# A nanobody at the strands of an oxygenase ferredoxin

An arginine, flanked in sequence by an aspartate and a leucine, marks a site on the non-heme iron oxygenase ferredoxin subunit from Gammaproteobacteria. It offers a binder both a charged tip for hydrogen bonding and a long hydrocarbon stem to lean against.

Target sequence: MTSKTPGKKPAEPLGEFTRFCPLADVPAGTRKALKMGDSWVLVINANDRLFAVAGLCSHQAKPLLNGRVRNCRITCPVHGARFDLATGEALDLPATKPIATYDLRVVDGWIEVCL

Starting nanobody (VHH): QVQLVESGGGLVQAGGSLRLSCAASGNISSNNIMGWYRQTPGSQRELVATIRRRDTNYAGNTNYVDSVKGRFTISGDNAKNTVYLQMSSLKPEDTAVYYCNLIIIPPGRNYLQWYWGQGTQVTVSS

Folding the sequences together gives this model.
């Protein structure tokens, strides 16, 4: 199973990890978005968890970077759709499709993401 | 349930040394990250040092914040699921509550989950 299916991932992915940023750059309550290849990736440190999700809302591809994060959920700042950060599932209209979630690891003090 | 137990904090004169220990127990994967963070009142926890724990690849997987490089050393004992922070040449600026930290990927998930100890006070007097 590759990491392209939202929600479920292997516990130890076999795909290619690439560096995102130093772990120290994403302290608790913060986030960072970077373009990795053709995809925007948003890494969020919240609720004692670190998530990597698509940087764009599945509703009209609007940026999620400035979305409010609460209870492991992010609210799209443009239209208010909410997504579960652990699974990528859309929780309310207007979004009906999930956002991608990506596998993470920390190596040599760097967050790495597998697309 | 994961548990982290810290020990080794205390009061020390500037220039002195302390060794912190953190033992992890519970449902812990063999591939995890342990480390130390510290916090002063009114500030968020800041990273001090991390060590990546793998069955065969333990050495060379450490990282330090710049302010402690050359003074602090993180190490581990795989058999005991324990990490240590050897702190040397301590300065008053190192005074903080030190928290042991464990990062894992919970079974069936793809996010990282953080666990914290209760903290141990380190006080460096002038």
């Amino acid at each position: 199973m590759t990491s392209k299916t939202p929600g479920k991932k292997p516990a130890e992915p076999l795909g290619e990890f690439t560096r995102f940023c130093p772990l120290a750059d994403v302290p608790a309550g913060t986030r960072k978005a970077l373009k990795m290849g053709d995809s925007w990736v948003l890494v969020i440190n919240a609720n004692d968890r670190l998530f990597a999700v698509a940087g764009l809302c599945s509703h009209q591809a609007k940026p999620l970077l400035n979305g409010r994060v609460r209870n492991c959920r992010i609210t799209c700042p443009v239209h208010g759709a909410r997504f579960d950060l652990a699974t990528g599932e859309a929780l309310d209209l207007p979004a009906t499709k999930p956002i991608a979630t990506y596998d993470l690891r920390v190596v040599d003090g760097w967050i790495e993401v597998c697309l | 349930q994961v548990q982290l137990v810290e020990s080794g904090g205390g009061l020390v004169q500037a220039g002195g040394s302390l060794r912190l220990s953190c033992a992890a127990s519970g449902n812990i994967s063999s591939n995890n990250i342990m480390g130390w963070y510290r916090q002063t009142p009114g500030s968020q926890r800041e990273l001090v040092a991390t060590i990546r724990r793998r069955d065969t690849n333990y050495a060379g997987n450490t990282n330090y914040v710049d302010s402690v490089k050359g003074r602090f050393t993180i190490s581990g004992d795989n058999a005991k699921n324990t990490v240590y922070l050897q702190m040397s040449s301590l300065k008053p600026e190192d005074t903080a509550v030190y928290y042991c930290n464990l990062i894992i990927i919970p079974p069936g998930r793809n996010y990282l989950q953080w666990y914290w100890g209760q903290g141990t006070q380190v006080t460096v007097s002038s």

The arginine is target R49. In the starting design, Y111, Q113 and W114 of the binder's CDR3 loop gather around it, while the backbones of binder L112 and W114 hydrogen-bond to those of target L50 and D48, respectively. Nanobody numbering is sequential along the chain.

All structures here are generated by models, and their effects on binding are computed rather than measured. Each trial modifies the incumbent, the best design so far, and is judged against it.

## Trial 1: R52Y + N110Y

R52Y + N110Y is predicted to impair binding greatly. In the incumbent, CDR2 residue R52 grazes target V106 and V107, while CDR3 residue N110 hydrogen-bonds to target T101 and rests against D103. The variant cannot be placed reliably on the target, and neither tyrosine can be singled out. The starting design stays.

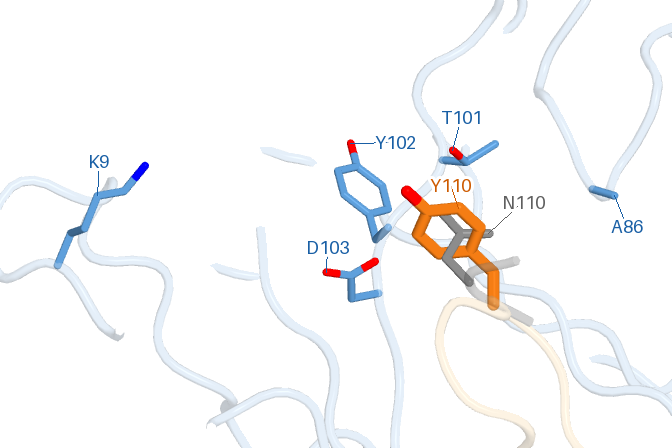
Binder N110Y near target T101, Y102 and D103, with the old side chain gray, the new one orange and target residues blue. Dashes in these pictures mark polar contacts in a single prediction; a bond that most other predictions lack is treated as absent in the text.

## Trial 2: I105V + L112F

I105V + L112F, both in CDR3, brings a large predicted loss. Binder I105 only brushes target L104, whereas L112 nestles against target L50 and L104. The pair shrinks a peripheral side chain and enlarges a closely engaged one, but yields no dependable model to show which matters. Neither change is kept.

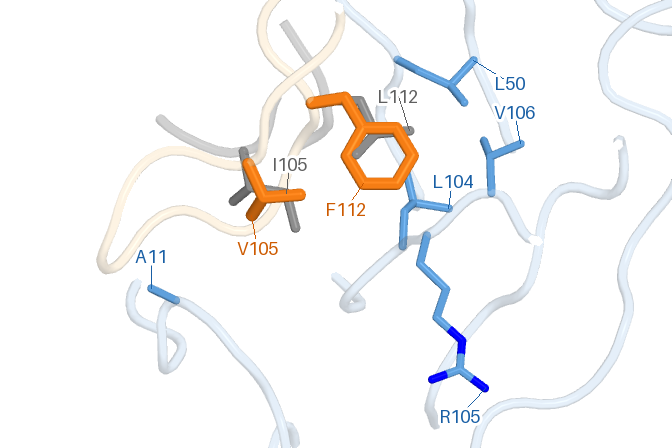
Binder I105V + L112F laid onto the earlier design's pose, near target L50, L104, R105 and V106.

## Trial 3: I105K

I105K is predicted to improve binding greatly. In place of isoleucine's marginal contact with target L104, lysine forms a salt bridge with target D103. Its long, flexible chain and positive tip plausibly exploit an acid to which isoleucine offers nothing. Nearby, binder N110 gains packing against target T101 and a hydrogen bond to its backbone, and binder L112 now meets target R105. This variant becomes the incumbent.

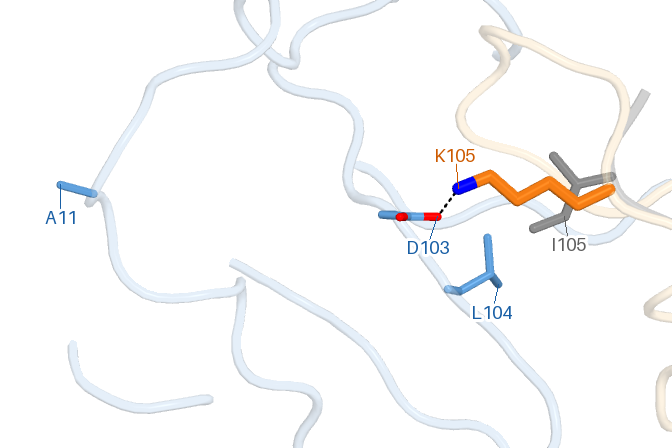
Binder I105K with target A11, D103 and L104.

## Trial 4: N110Y

N110Y alone gives a predicted loss. Tyrosine still lies against target T101, Y102 and D103, but asparagine's hydrogen bonds to the side chain and backbone of T101 disappear. A compact amide seems to fit these polar groups better than a hydroxyl at the far end of a ring. N110 stays.

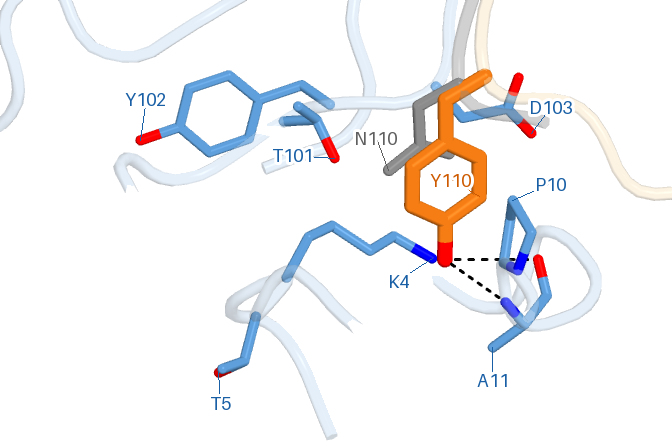
Binder N110Y with target residues including T101, Y102 and D103.

## Trial 5: Y111D

For Y111D, the predicted loss is large. The binder's tyrosine spans target R49, F51 and A86; aspartate makes a salt bridge with R49 but retains packing only against F51. Binder Q113 loses its hydrogen bond to R49, binder N110 loses packing against target T101, and binder R109 brings its positive charge close to R49. The new ion pair apparently cannot repay the lost aromatic surface and disturbed neighbours, so Y111 remains.

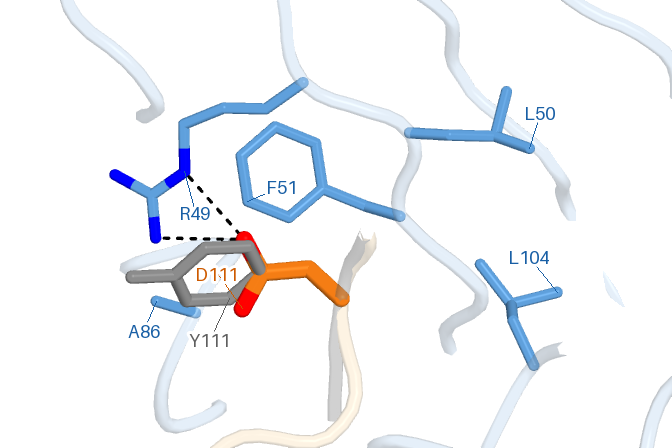
Binder Y111D among target R49, L50, F51, A86 and L104.

## Trial 6: Y111L + Q113Y

Y111L + Q113Y is predicted to impair binding severely. The pair removes both the ring that covers target R49, F51 and A86 and the amide that hydrogen-bonds to R49 and the backbone of target D48. No trustworthy arrangement emerges, the effects cannot be separated, and the incumbent stands.

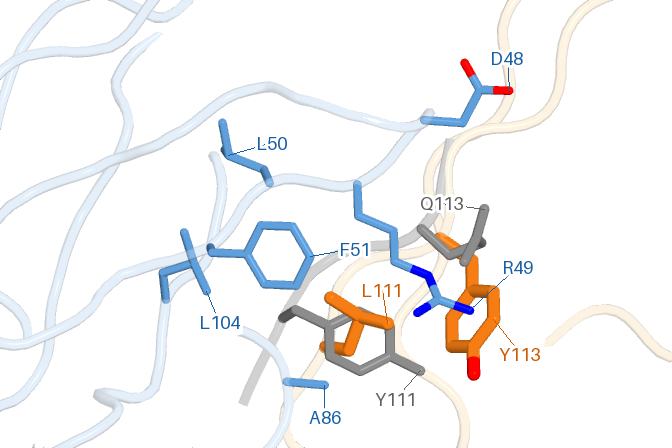
Binder Y111L + Q113Y superimposed on the earlier design's pose, near target D48, R49, F51 and A86.

## Trial 7: L112Y

L112Y produces a large predicted loss. The binder's leucine sits against target L50, L104 and R105 while its backbone pairs with that of L50. The tyrosine variant has no well-defined placement. One inference is that a long, rigid ring cannot occupy this space while the backbones stay close enough to bond. Leucine is retained.

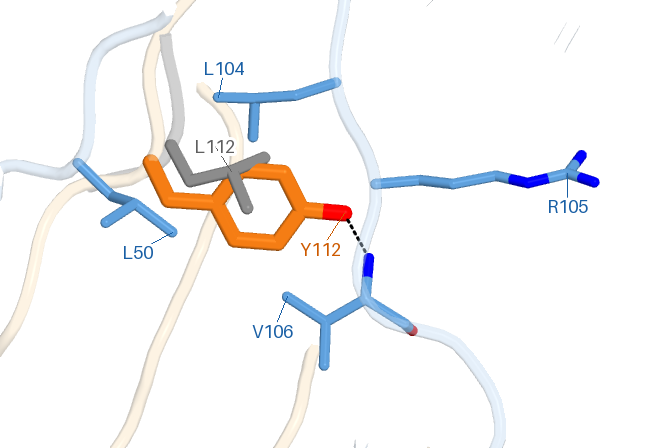
Binder L112Y beside target L50, L104, R105 and V106.

## Trial 8: N110E

N110E is predicted to impair binding. Glutamate preserves the packing and the hydrogen bond to the side chain of target T101, but loses the bond to its backbone. It adds contact with target K9, and both it and binder K105 gain hydrogen bonds to the backbone of target L104. These contacts do not readily explain the loss, though a negative charge beside target D103 may be costly. The change is dropped.

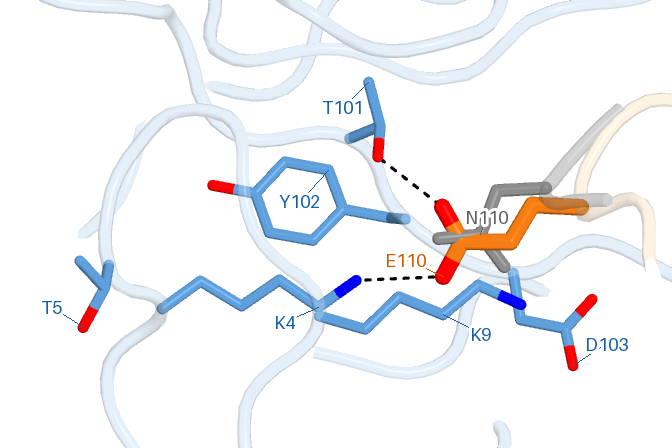
Binder N110E with target residues including K9, T101, Y102 and D103.

## Trial 9: I103F + L112K

With I103F + L112K comes a large predicted loss. Binder I103, in CDR3, only skims target L23, while L112 lies against the target's leucines L50 and L104. Burying lysine's charge there could be expensive, but the variant's position is uncertain and the bulkier phenylalanine may also contribute. Both changes are discarded.

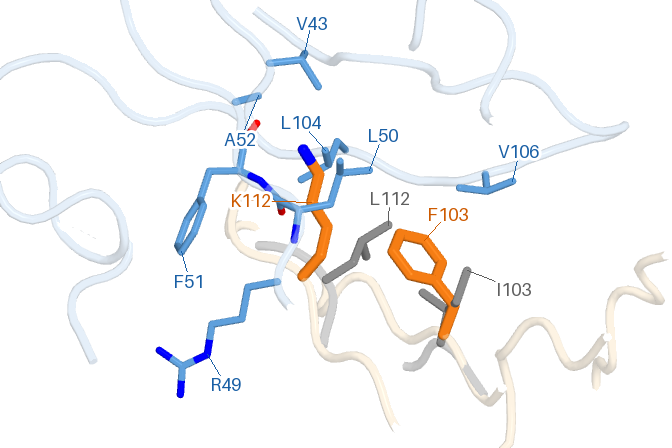
Binder I103F + L112K laid onto the earlier design's pose, with target residues including L50, L104 and V106.

## Trial 10: L112F

L112F by itself is predicted to impair binding greatly. Leucine's fit against target L50, L104 and R105 gives way to no reliable complex. Phenylalanine lacks tyrosine's hydroxyl yet fares similarly, which suggests that ring size or shape is the difficulty and that hydrophobicity is not enough. The incumbent holds.

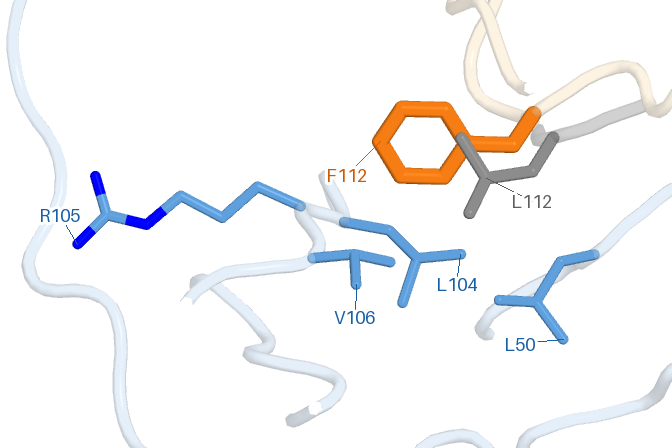
Binder L112F beside target L50, L104, R105 and V106.

## Trial 11: G108P + L112I

G108P + L112I leads to a large predicted loss. Binder G108 has no consistent target contact, but proline would restrict the CDR3 backbone. Isoleucine keeps leucine's volume while moving its branch nearer the main chain that pairs with target L50. Either could disturb the loop, and no convincing pose settles the matter. Neither is carried forward.

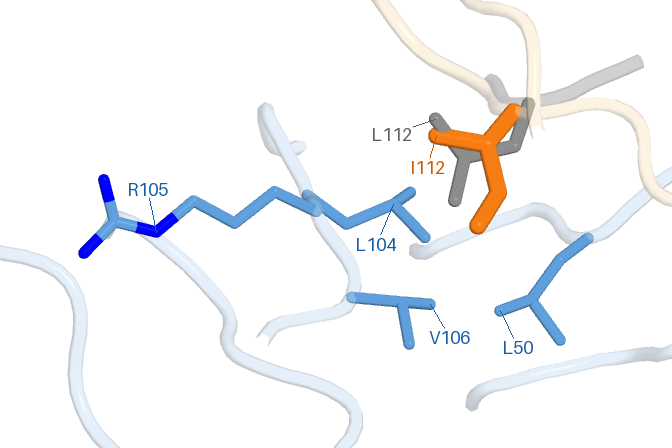
Binder L112I beside target L50, L104, R105 and V106.

## Trial 12: I33V

I33V, in CDR1, yields a predicted gain. Valine rests against target V106 just as isoleucine does, so the contacts leave the improvement unexplained. The shorter side chain may simply make the same nonpolar contact more comfortably. V33 joins K105 in the incumbent.

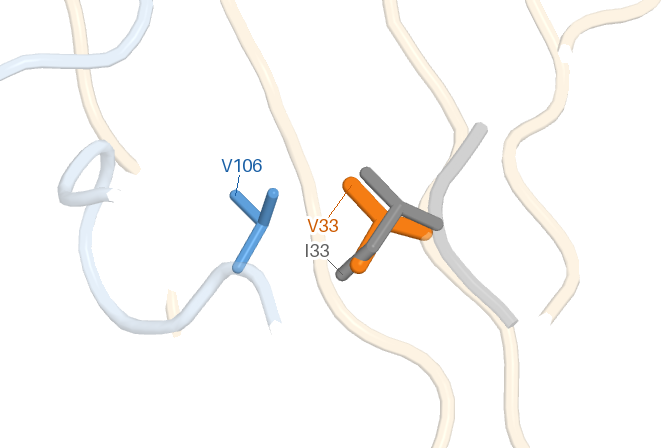
Binder I33V next to target V106.

## Trial 13: K105T + W114F

K105T + W114F is predicted to improve binding. Threonine gives up the salt bridge with target D103 and only grazes target K9 and L104. Tryptophan lies against target L23, N45, D48 and R49; phenylalanine settles against D48 and L50, preserving the backbone hydrogen bond with D48.

Binder N110 also gains a backbone pairing with target L104, while losing its packing against target T101 and its bond to that residue's backbone. The smaller ring may let the loop seat better, but neither change can be credited separately. Both enter the incumbent.

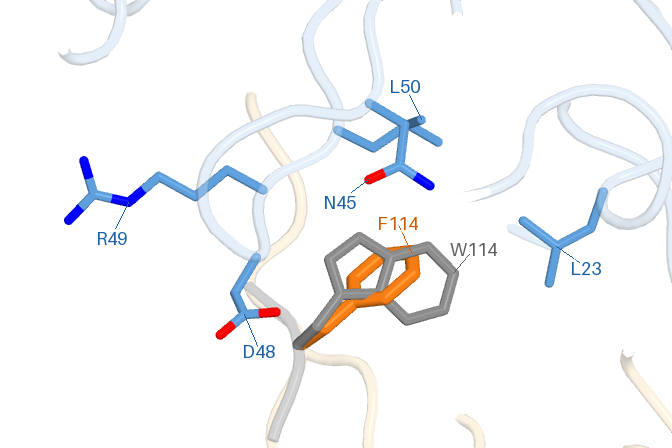
Binder W114F among target L23, N45, D48, R49 and L50.

## Trial 14: I103R

I103R causes a large predicted loss. Isoleucine lightly touches target L23 and V106, whereas arginine presses against V106. Although binder Q113 gains packing against target R49, binder V33, L47 and R52 lose theirs against target V106, A24 and V107, respectively. The long, charged side chain appears to make its own contact at the expense of others. I103 stays.

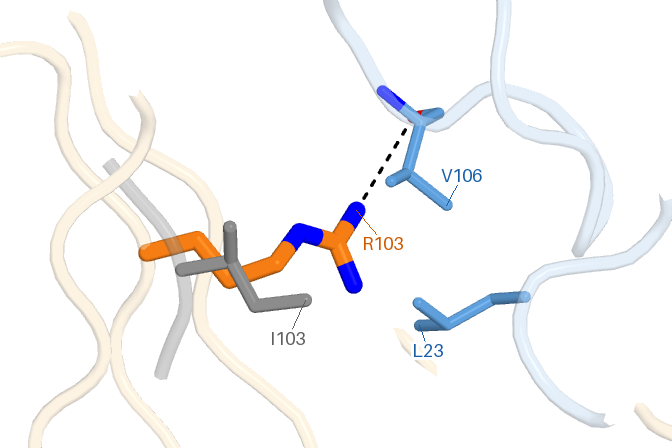
Binder I103R with target L23 and V106.

## Trial 15: L112E

L112E is predicted to impair binding sharply. Where leucine meets target L50, L104 and R105, glutamate gives no credible docked structure. Despite the nearby arginine, a carboxylate probably pays heavily for shedding water beside the target's leucines. The incumbent is unchanged.

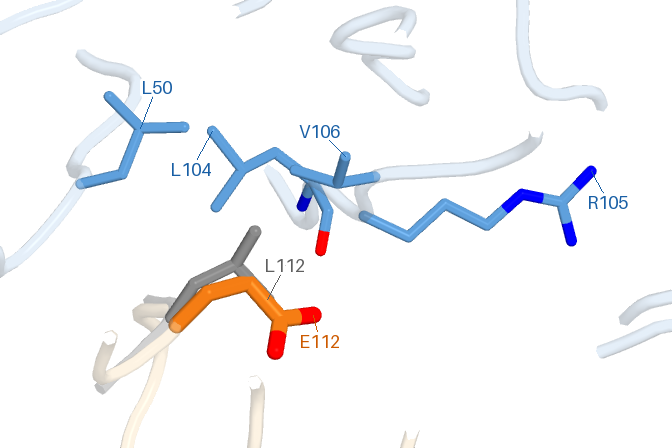
Binder L112E beside target L50, L104, R105 and V106.

## Trial 16: Q113L

Q113L leaves predicted binding about the same. Glutamine's hydrogen bonds to target R49 and the D48 backbone are replaced by leucine's packing against R49. Nonpolar contact with the arginine may roughly offset the lost polar bonds, for which water also competes. The incumbent keeps Q113.

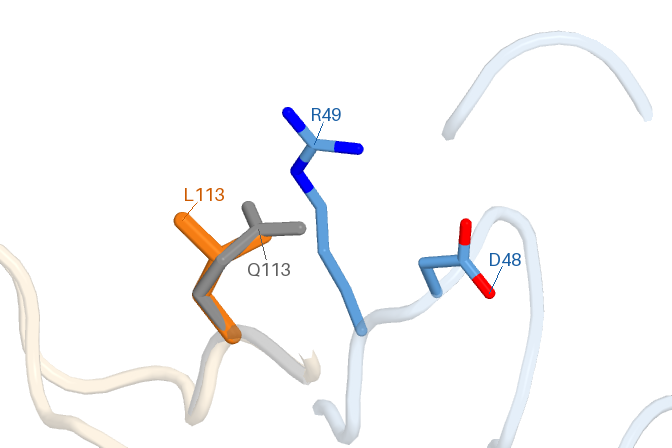
Binder Q113L with target D48 and R49.

## Trial 17: R109N + Y111P

R109N + Y111P results in a large predicted loss. Binder position 109 trades faint contact with target G7 and K9 for a hydrogen bond from its backbone to target D103. Proline, like tyrosine, meets target R49, F51 and A86. Between the changes, however, binder N110 loses its hydrogen bond to target T101, its packing against D103 and its backbone pairing with L104. Proline may distort the loop, though its effect is not isolated. Neither change is kept.

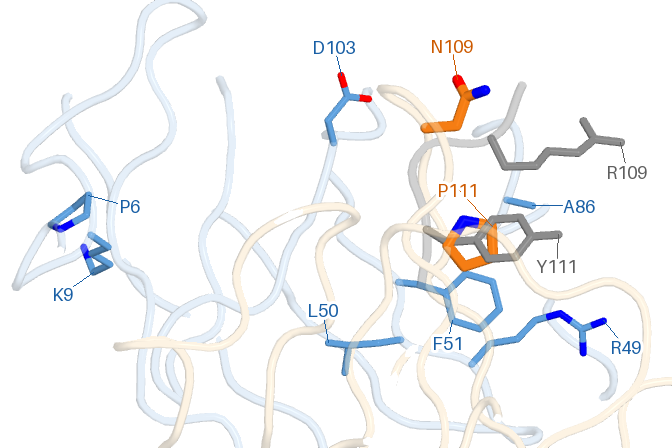
Binder R109N + Y111P with target residues including K9, R49, F51, A86 and D103.

## The final design: I33V + I105T + W114F

The best design overall carries I33V + I105T + W114F, with position 105 reaching threonine by way of lysine. It shows a large predicted gain over the start, and its interface is modelled with confidence.

Final sequence: QVQLVESGGGLVQAGGSLRLSCAASGNISSNNVMGWYRQTPGSQRELVATIRRRDTNYAGNTNYVDSVKGRFTISGDNAKNTVYLQMSSLKPEDTAVYYCNLIITPPGRNYLQFYWGQGTQVTVSS

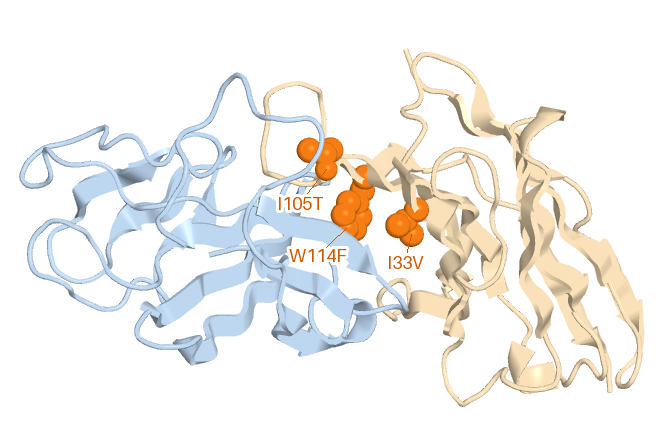
The final complex, with the target pale blue, the binder pale orange and the side chains of I33V + I105T + W114F as orange spheres.

## What this target wants from a binder

The predictions favor a CDR3 segment whose backbone, at positions 110, 112 and 114, hydrogen-bonds to that of target L104, L50 and D48. At its centre they favor leucine at 112, against the target's own leucines. On either side they prefer a compact amide at 110, a broad aromatic ring at 111, and glutamine or leucine at 113 beside target R49.

At binder position 105, lysine reaching target D103 is strongly preferred to isoleucine, yet that salt bridge is dispensable: threonine there, together with phenylalanine at 114, is predicted to do better still. Valine at 33 suits target V106. Binder Q44, L47, R52, N63 and W116 extend the modelled interface, though none is tested alone.

The predictions argue against aromatic or acidic side chains at binder position 112, tyrosine or glutamate at 110, aspartate at 111 and arginine at 103. Loop prolines, and lysine or isoleucine at 112, are suspect but appear only in paired changes. A new contact, even a salt bridge, is best weighed against the packing and hydrogen bonds lost around it.